# Mutating a minibinder against a nucleotidyl transferase domain

The target was a polymerase nucleotidyl transferase domain-containing protein from a marine sediment metagenome, and the binder was a helical miniprotein of 64 residues.

Target sequence: MVQNLLKEIKNWAHKNNNLDSLLLVGSYARNKAHQDSDIDLVLIFNDPKKYVNNLDWIKEFGEIEKYEIEYWGRVTSIRTWYKNGIEVEFGITSVEWAEIPVDSGTFRIVSDGSKILVDKSKKLEQLLSEVKKSKIRIGQNYFI

Starting binder: MKSPRERAEEAVRYVERNYPEFAEELRRKGAIDPGALSEEEARLFVALIERKLRRFREARRRRQ

In silico complex, binder last:
């Protein structure tokens, strides 16, 4: 089930010294997921190229039916379809994804709803706080 | 002669004009400035956009 898979990914992330933080985004983070919804994850690595260039690690979470690689620039998404019917999008990036001042793409993803799963350096906590502050200012400006 | 970065910028503008649902995904996932991509990143980015556009065009035909 999805919750068991998330627990496995979270445990793996805690044990992986290259991984700084793990963020859940998309419909599962918003509690609006359907049975066919993919799991959307942002994985912040110190050396993300290692995890783009060798995909053996995604096999630790189940038997793979297929995958696709999407190169978006700062983020490389590995869309993975497991044989149990679950789809996971692993968004692989570096610590710069979460830097302040907040990148507009990062701001949109976080603003739409996110949940911190792992935060070893506390960069995600700082990021979410900064996004929350900016949303309050925008809301006040709409009032004016 | 258009550089890979210029092609990436053109691809973004084309998507924004013609494919609003894809434009939303692009804004969330893409680089802030396609002109800031390295040459290799820009080539890979353009290839991704072209692949996605083929899929969006196929979906449109099936709806029509």

The site included a target strand running through Glu70, Tyr71 and Trp72, the loop after it, and a helix carrying Arg108. The binder faced it with its second and third helices and the loop between them.

All structures here, and every gain, loss or tie, were computed rather than measured. Each variant was compared with its parent, the best design up to that point.

## Ala36 to Val

The binder bearing Ala36 to Val was predicted to engage the target more tightly than its parent. In the binder's loop, alanine had made no lasting contact, whereas valine grazed target Asp103. Binder Phe22 meanwhile left target Trp72, so the contacts explained little of the gain. Val36 was carried forward.

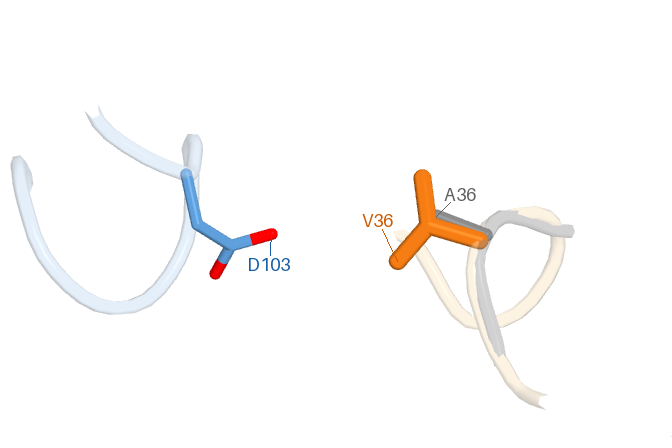
Ala36 to Val near target Asp103, with the old binder laid onto the new pose, the old side chain gray, the new one orange and target residues blue. Dashes in these pictures mark polar contacts in a single prediction; a bond that most other predictions lack is treated as absent in the text.

## Lys52 to Arg

There was reason to expect much weaker binding from Lys52 to Arg. On helix 3, both residues formed a salt bridge with target Glu70 and sat near the like charge of target Arg79, but only lysine lay against target Trp72. The pose shifted, gaining backbone hydrogen bonds from the binder's loop and losing one between binder Arg51 and target Ile69. The broader guanidinium group may have fitted poorly here.

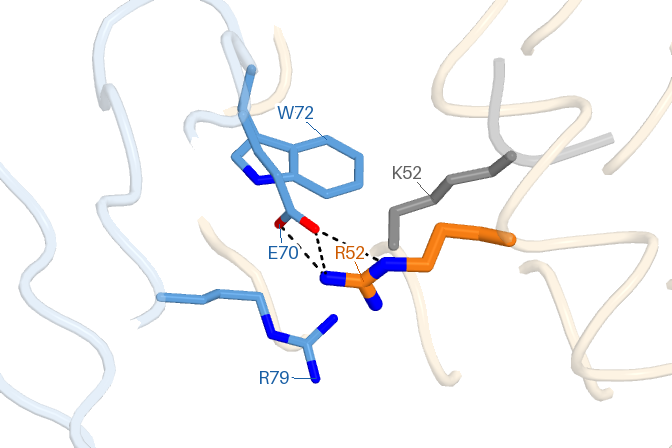
Lys52 to Arg with target Glu70, Trp72 and Arg79.

## Phe45 to Tyr

Phe45 to Tyr seemed highly unfavorable to modelled binding. The phenylalanine, on helix 3, had rested against target Trp72, and the variant could not be placed reliably on the target. Perhaps the added hydroxyl lacked room or a hydrogen-bonding partner.

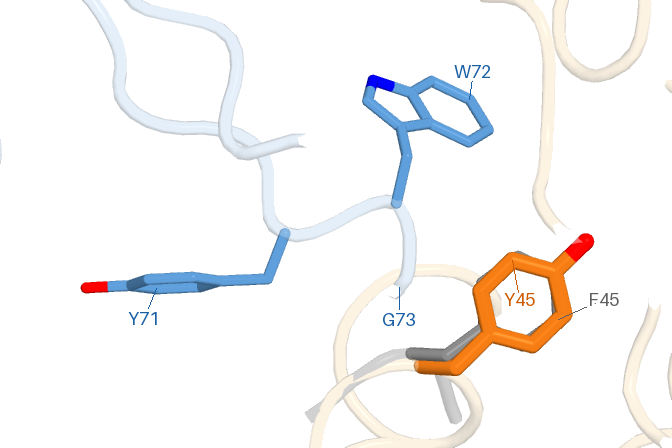
Phe45 to Tyr, with the variant laid onto the earlier design's pose, beside target Tyr71, Trp72 and Gly73.

## Leu44 to Met

The Leu44 to Met form was predicted to perform worse than the parent. Both side chains reached from helix 3 to target Tyr71, and binder Phe22 even regained target Trp72. Methionine's flexibility may have carried a cost that the contacts did not show.

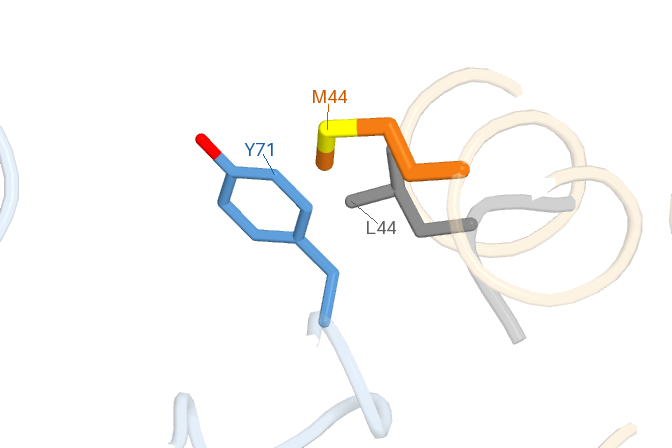
Leu44 to Met beside target Tyr71.

## Leu48 to Phe

Applied to the parent, Leu48 to Phe strongly favored predicted binding. This helix 3 position touched target Glu70, Tyr71 and Trp72 before and after, but a broad, flat ring probably covered that aromatic stretch more fully.

Elsewhere, binder Phe22 met target Trp72, binder Ile32 settled against target Ser104 and Gly105, and binder Glu25 moved away from the like charge of target Glu70. Binder Arg27 and Arg51 lost their packing and hydrogen bond, respectively. Phe48 was kept.

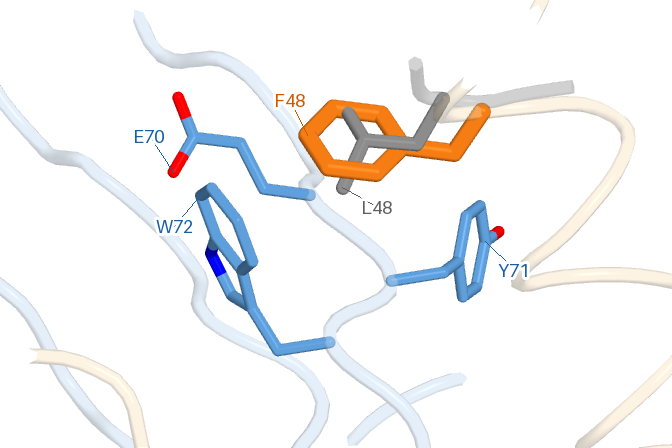
Leu48 to Phe with target Glu70, Tyr71 and Trp72.

## Ile32 to Thr, Leu37 to Trp and Glu41 to Gln

The model suggested that these three mutations raised affinity. In the binder's loop, Thr32 gave up isoleucine's contacts with target Ser104 and Gly105, while Trp37 lay on target Gly73 and Arg74 as leucine had. On helix 3, Gln41 kept target Gly73 and added Arg74, though binder Phe45 lost touch with Gly73.

An indole can cover exposed glycine backbone and stack with arginine, which may have helped, but no single mutation could be credited. All three entered the parent.

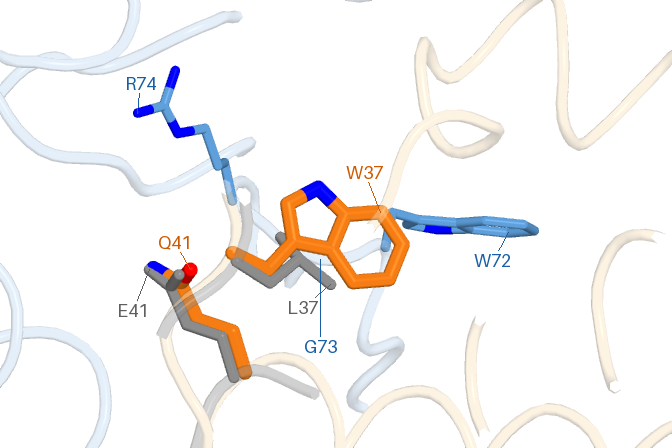
Leu37 to Trp and Glu41 to Gln with target Trp72, Gly73 and Arg74.

## Val36 to Ala

The binder bearing Val36 to Ala was expected to hold the target about as tightly as the parent. Valine had by now come to lean on target Arg74, and alanine replaced that contact with a backbone hydrogen bond to the same residue. Valine's earlier advantage apparently depended on its surroundings. The parent kept Val36.

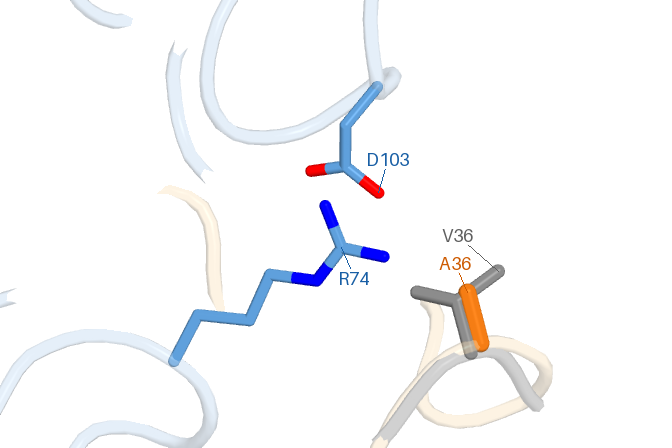
Val36 to Ala near target Arg74 and Asp103.

## Lys29 to Leu

Lys29 to Leu gave reason to expect far weaker binding. From helix 2, lysine had both lain along target Trp72 and formed a salt bridge with target Glu89. Leucine kept only the packing, which suggested that the charged tip mattered greatly. Binder Glu25 also drew close to the like charge of target Glu70.

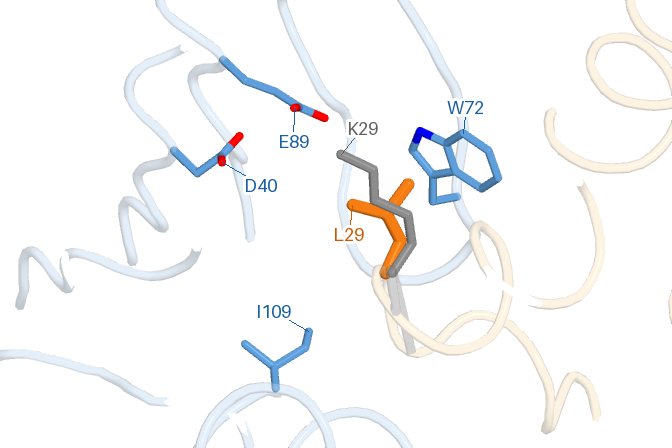
Lys29 to Leu with target Asp40, Trp72, Glu89 and Ile109.

## Glu40 to Arg, Phe45 to Arg and Phe48 to Ile

This helix 3 combination appeared very unfavorable to predicted binding, and no dependable pose emerged. In the parent, Glu40 had paired with target Lys49, Phe45 had touched target Trp72, and Phe48 had spanned target Glu70 to Trp72. Removing both rings while reversing a charge plausibly undid the interface, though the effects could not be separated.

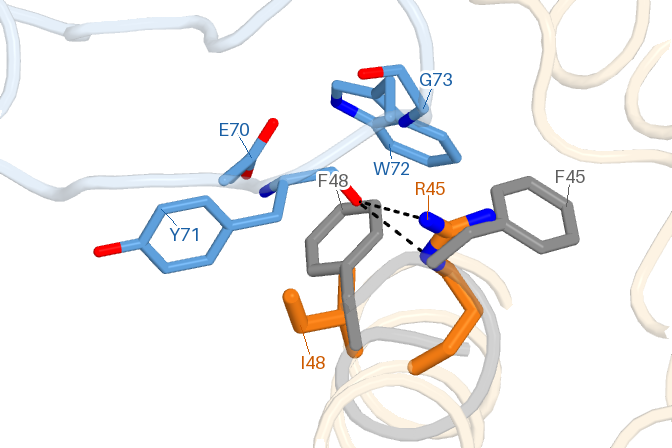
Phe48 to Ile and Phe45 to Arg with target Glu70, Tyr71, Trp72 and Gly73.

## Gly30 to Ala

The Gly30 to Ala form performed worse than the parent in the calculations. At the start of the binder's loop, glycine had skimmed target Gly105 and Ile109, while alanine skimmed Trp72 and Gly105. The salt bridge from binder Glu24 to target Arg108 disappeared, and binder Glu25 and Lys29 approached like charges on target Glu70 and Arg79. The turn may have needed glycine's small size or backbone freedom.

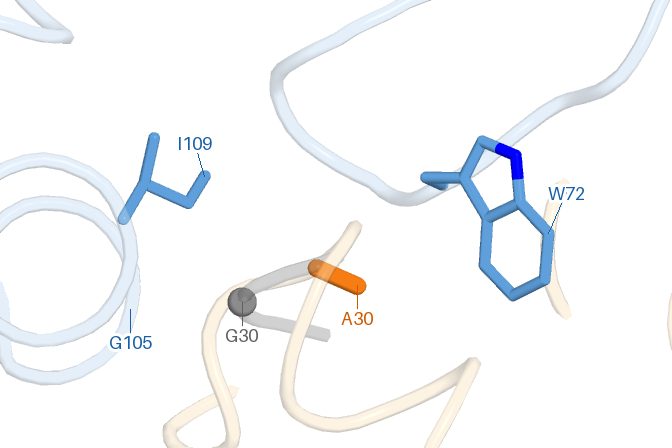
Gly30 to Ala with target Trp72, Gly105 and Ile109.

## Glu25 to Asp, Glu40 to Leu and Leu44 to Val

Together, these mutations disfavored modelled binding. The shorter Asp25 on helix 2 only just reached target Trp72, Leu40 lost the salt bridge to target Lys49, and Val44 still touched target Tyr71. Aspartate and valine are also poorer helix formers than the residues they replaced, so several small costs may have added up.

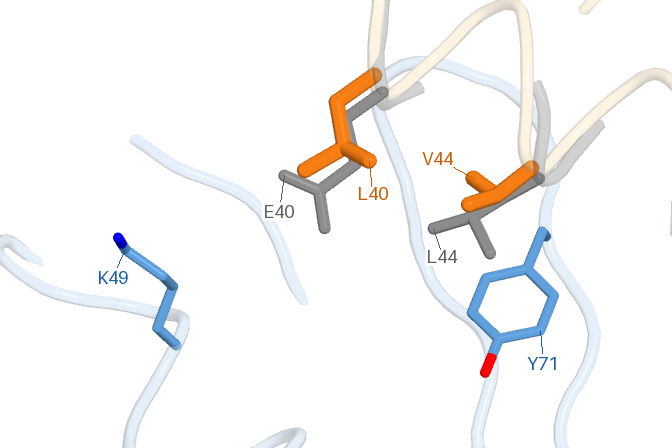
Leu44 to Val and Glu40 to Leu with target Lys49 and Tyr71.

## Arg27 to Phe, Arg28 to Tyr and Lys29 to Ser

The model put affinity much lower after these helix 2 mutations. Phe27 replaced a repulsion with packing against target Arg108. Tyr28 lay against that arginine and hydrogen-bonded to it, where Arg28 had made only glancing contact.

Ser29, however, kept target Trp72 without the salt bridge to Glu89, and binder Glu24 lost its bridge to Arg108. Given the result with Leu29, losing the lysine was the likeliest cause.

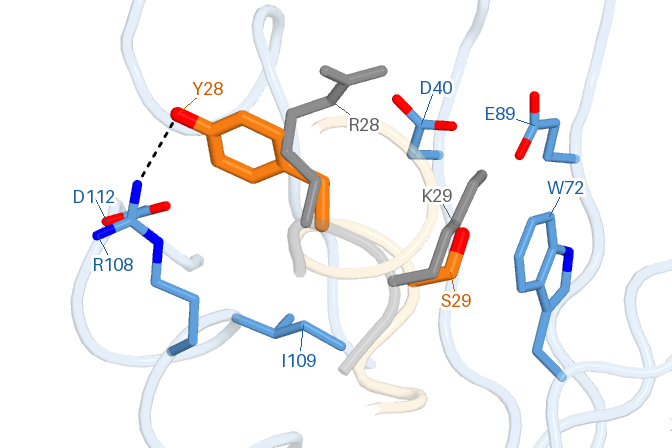
Lys29 to Ser and Arg28 to Tyr with target Trp72, Glu89, Arg108 and their neighbors.

## Trp37 to Leu, Glu40 to Met and Leu44 to Phe

The binder with these mutations was predicted to engage the target less tightly than the parent. Leu37 still met target Gly73 and Arg74, and Phe44 still met target Tyr71. Met40 could not pair with target Lys49, and binder Val36 slipped off target Arg74. Thinner coverage of the target's loop was one possible explanation.

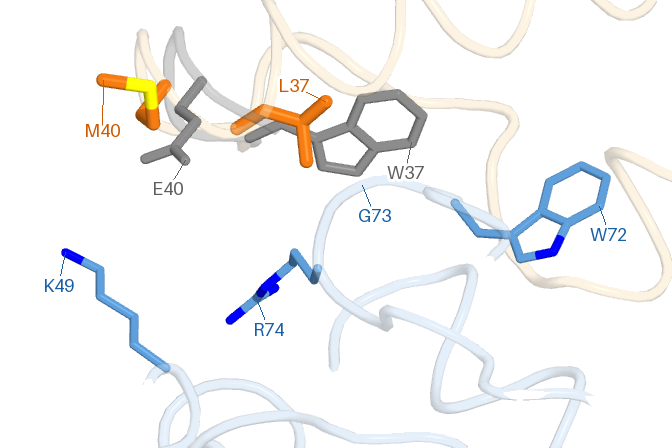
Trp37 to Leu and Glu40 to Met with target Lys49, Trp72, Gly73 and Arg74.

## Glu25 to Leu

Glu25 to Leu was expected to make binding neither stronger nor weaker. Both side chains lay against target Trp72, so this helix 2 position probably contributed through its carbon atoms and had little need of a charge. Glu25 stayed.

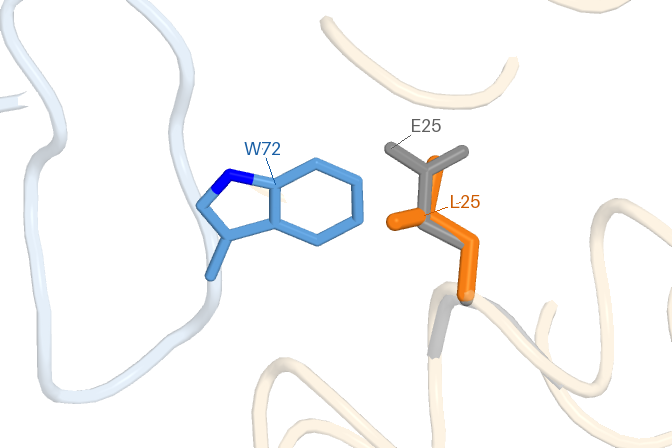
Glu25 to Leu beside target Trp72.

## Arg7 to Leu

Arg7 to Leu seemed inconsequential for predicted binding. That fitted its place on helix 1, where neither residue made a lasting contact with the target. The parent was unchanged.

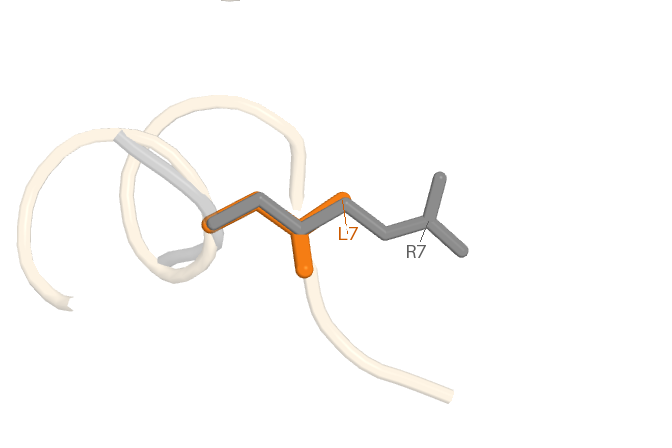
Arg7 to Leu, with no target residue close enough to be drawn.

## Arg27 to Tyr, Arg28 to Tyr and Arg51 to Thr

This form was computed to perform worse than the parent. Tyr27 rested on target Arg108 in place of a like charge, and Tyr28 hydrogen-bonded to target Asp40. On helix 3, Thr51 lost arginine's light contact with target Ile69 and Tyr71. The bridge from binder Glu24 to target Arg108 vanished again, and the new contacts apparently did not offset the losses.

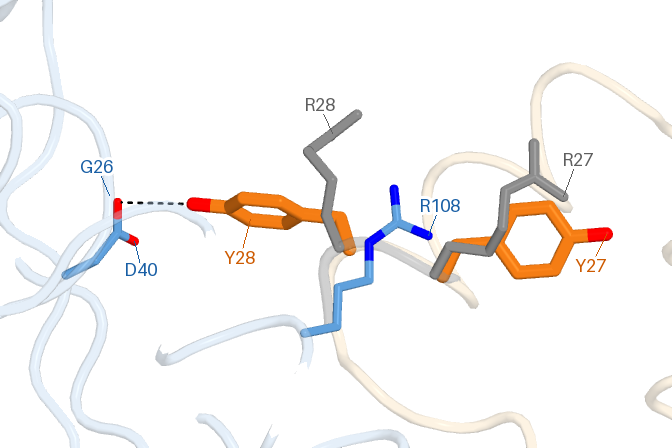
Arg28 to Tyr and Arg27 to Tyr with target Gly26, Asp40 and Arg108.

## Arg28 to Ala, Val36 to Thr and Glu40 to Met

Applied together, these mutations were roughly neutral for predicted binding. Ala28 still brushed target Ile109, and Thr36 traded packing on target Arg74 for a hydrogen bond to Asp103. Met40 lost target Lys49, while binder Arg55 gained a salt bridge with target Glu68. The Glu40 bridge thus looked dispensable, at least alongside these gains. None of the three was kept.

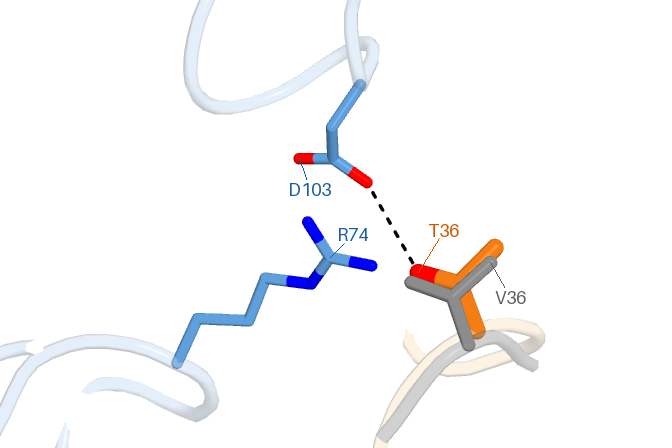
Val36 to Thr with target Arg74 and Asp103.

## Leu44 to Phe

The model left affinity about where it was with Leu44 to Phe alone. The ring met target Tyr71 as leucine had, with no evident benefit, and Leu44 stayed. Taken with the Met40 variant just described, this pointed toward Trp37 to Leu as the costly part of the earlier triple, without isolating it.

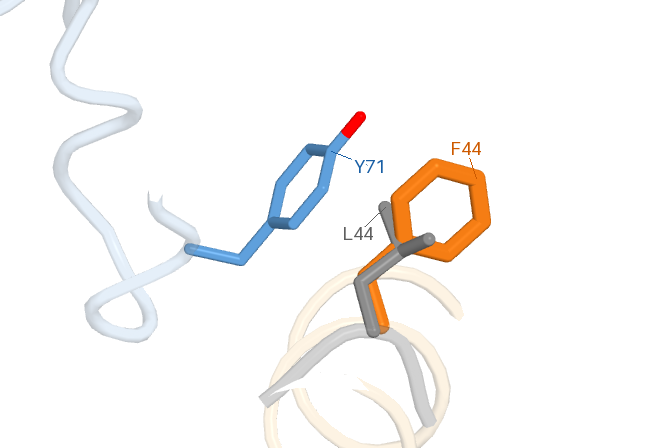
Leu44 to Phe beside target Tyr71.

## Trp37 to Phe

The binder bearing Trp37 to Phe was predicted to engage the target about as tightly as the parent. Phenylalanine covered the same target residues, Gly73 and Arg74, suggesting that either aromatic ring could serve in this loop position. Trp37 was retained.

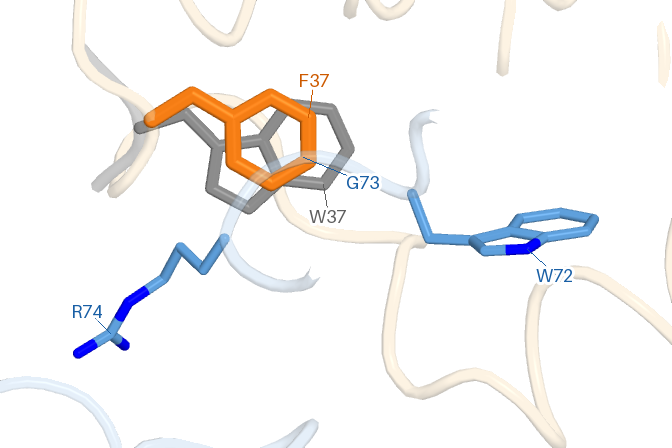
Trp37 to Phe with target Trp72, Gly73 and Arg74.

## The resulting design and what the target wanted

The best design carried Ile32 to Thr, Ala36 to Val, Leu37 to Trp, Glu41 to Gln and Leu48 to Phe. It was predicted to bind far better than the starting binder, with a confidently modelled interface.

Final binder: MKSPRERAEEAVRYVERNYPEFAEELRRKGATDPGVWSEEQARLFVAFIERKLRRFREARRRRQ

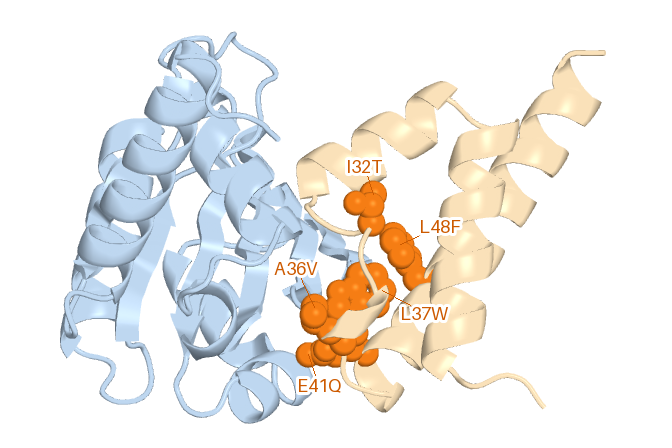
The whole final complex, with the target pale blue, the binder pale orange and the side chains that differ from the start as orange spheres.

The predictions favored enclosing target Trp72 with binder Phe22, Leu26, Ala31, Phe45 and Phe48, plus the carbon chains of Glu25 and Lys29. Phenylalanine was preferred at both 45 and 48, and position 29 needed a long, positive side chain that also reached target Glu89. Over target Gly73 and Arg74, they favored an aromatic residue at 37, although Trp37 was only introduced together with Gln41 and Thr32.

There was more latitude elsewhere, with Leu or Phe at 44 against target Tyr71, Glu or Leu at 25, and small residues at 36. The predictions argued against removing the charge at 29, a hydroxyl on the ring at 45, alanine in place of Gly30, methionine at 44 and arginine in place of Lys52. Every variant that broke the bridge from binder Glu24 to target Arg108 also fared worse, so it looked worth preserving, although its role was never tested alone.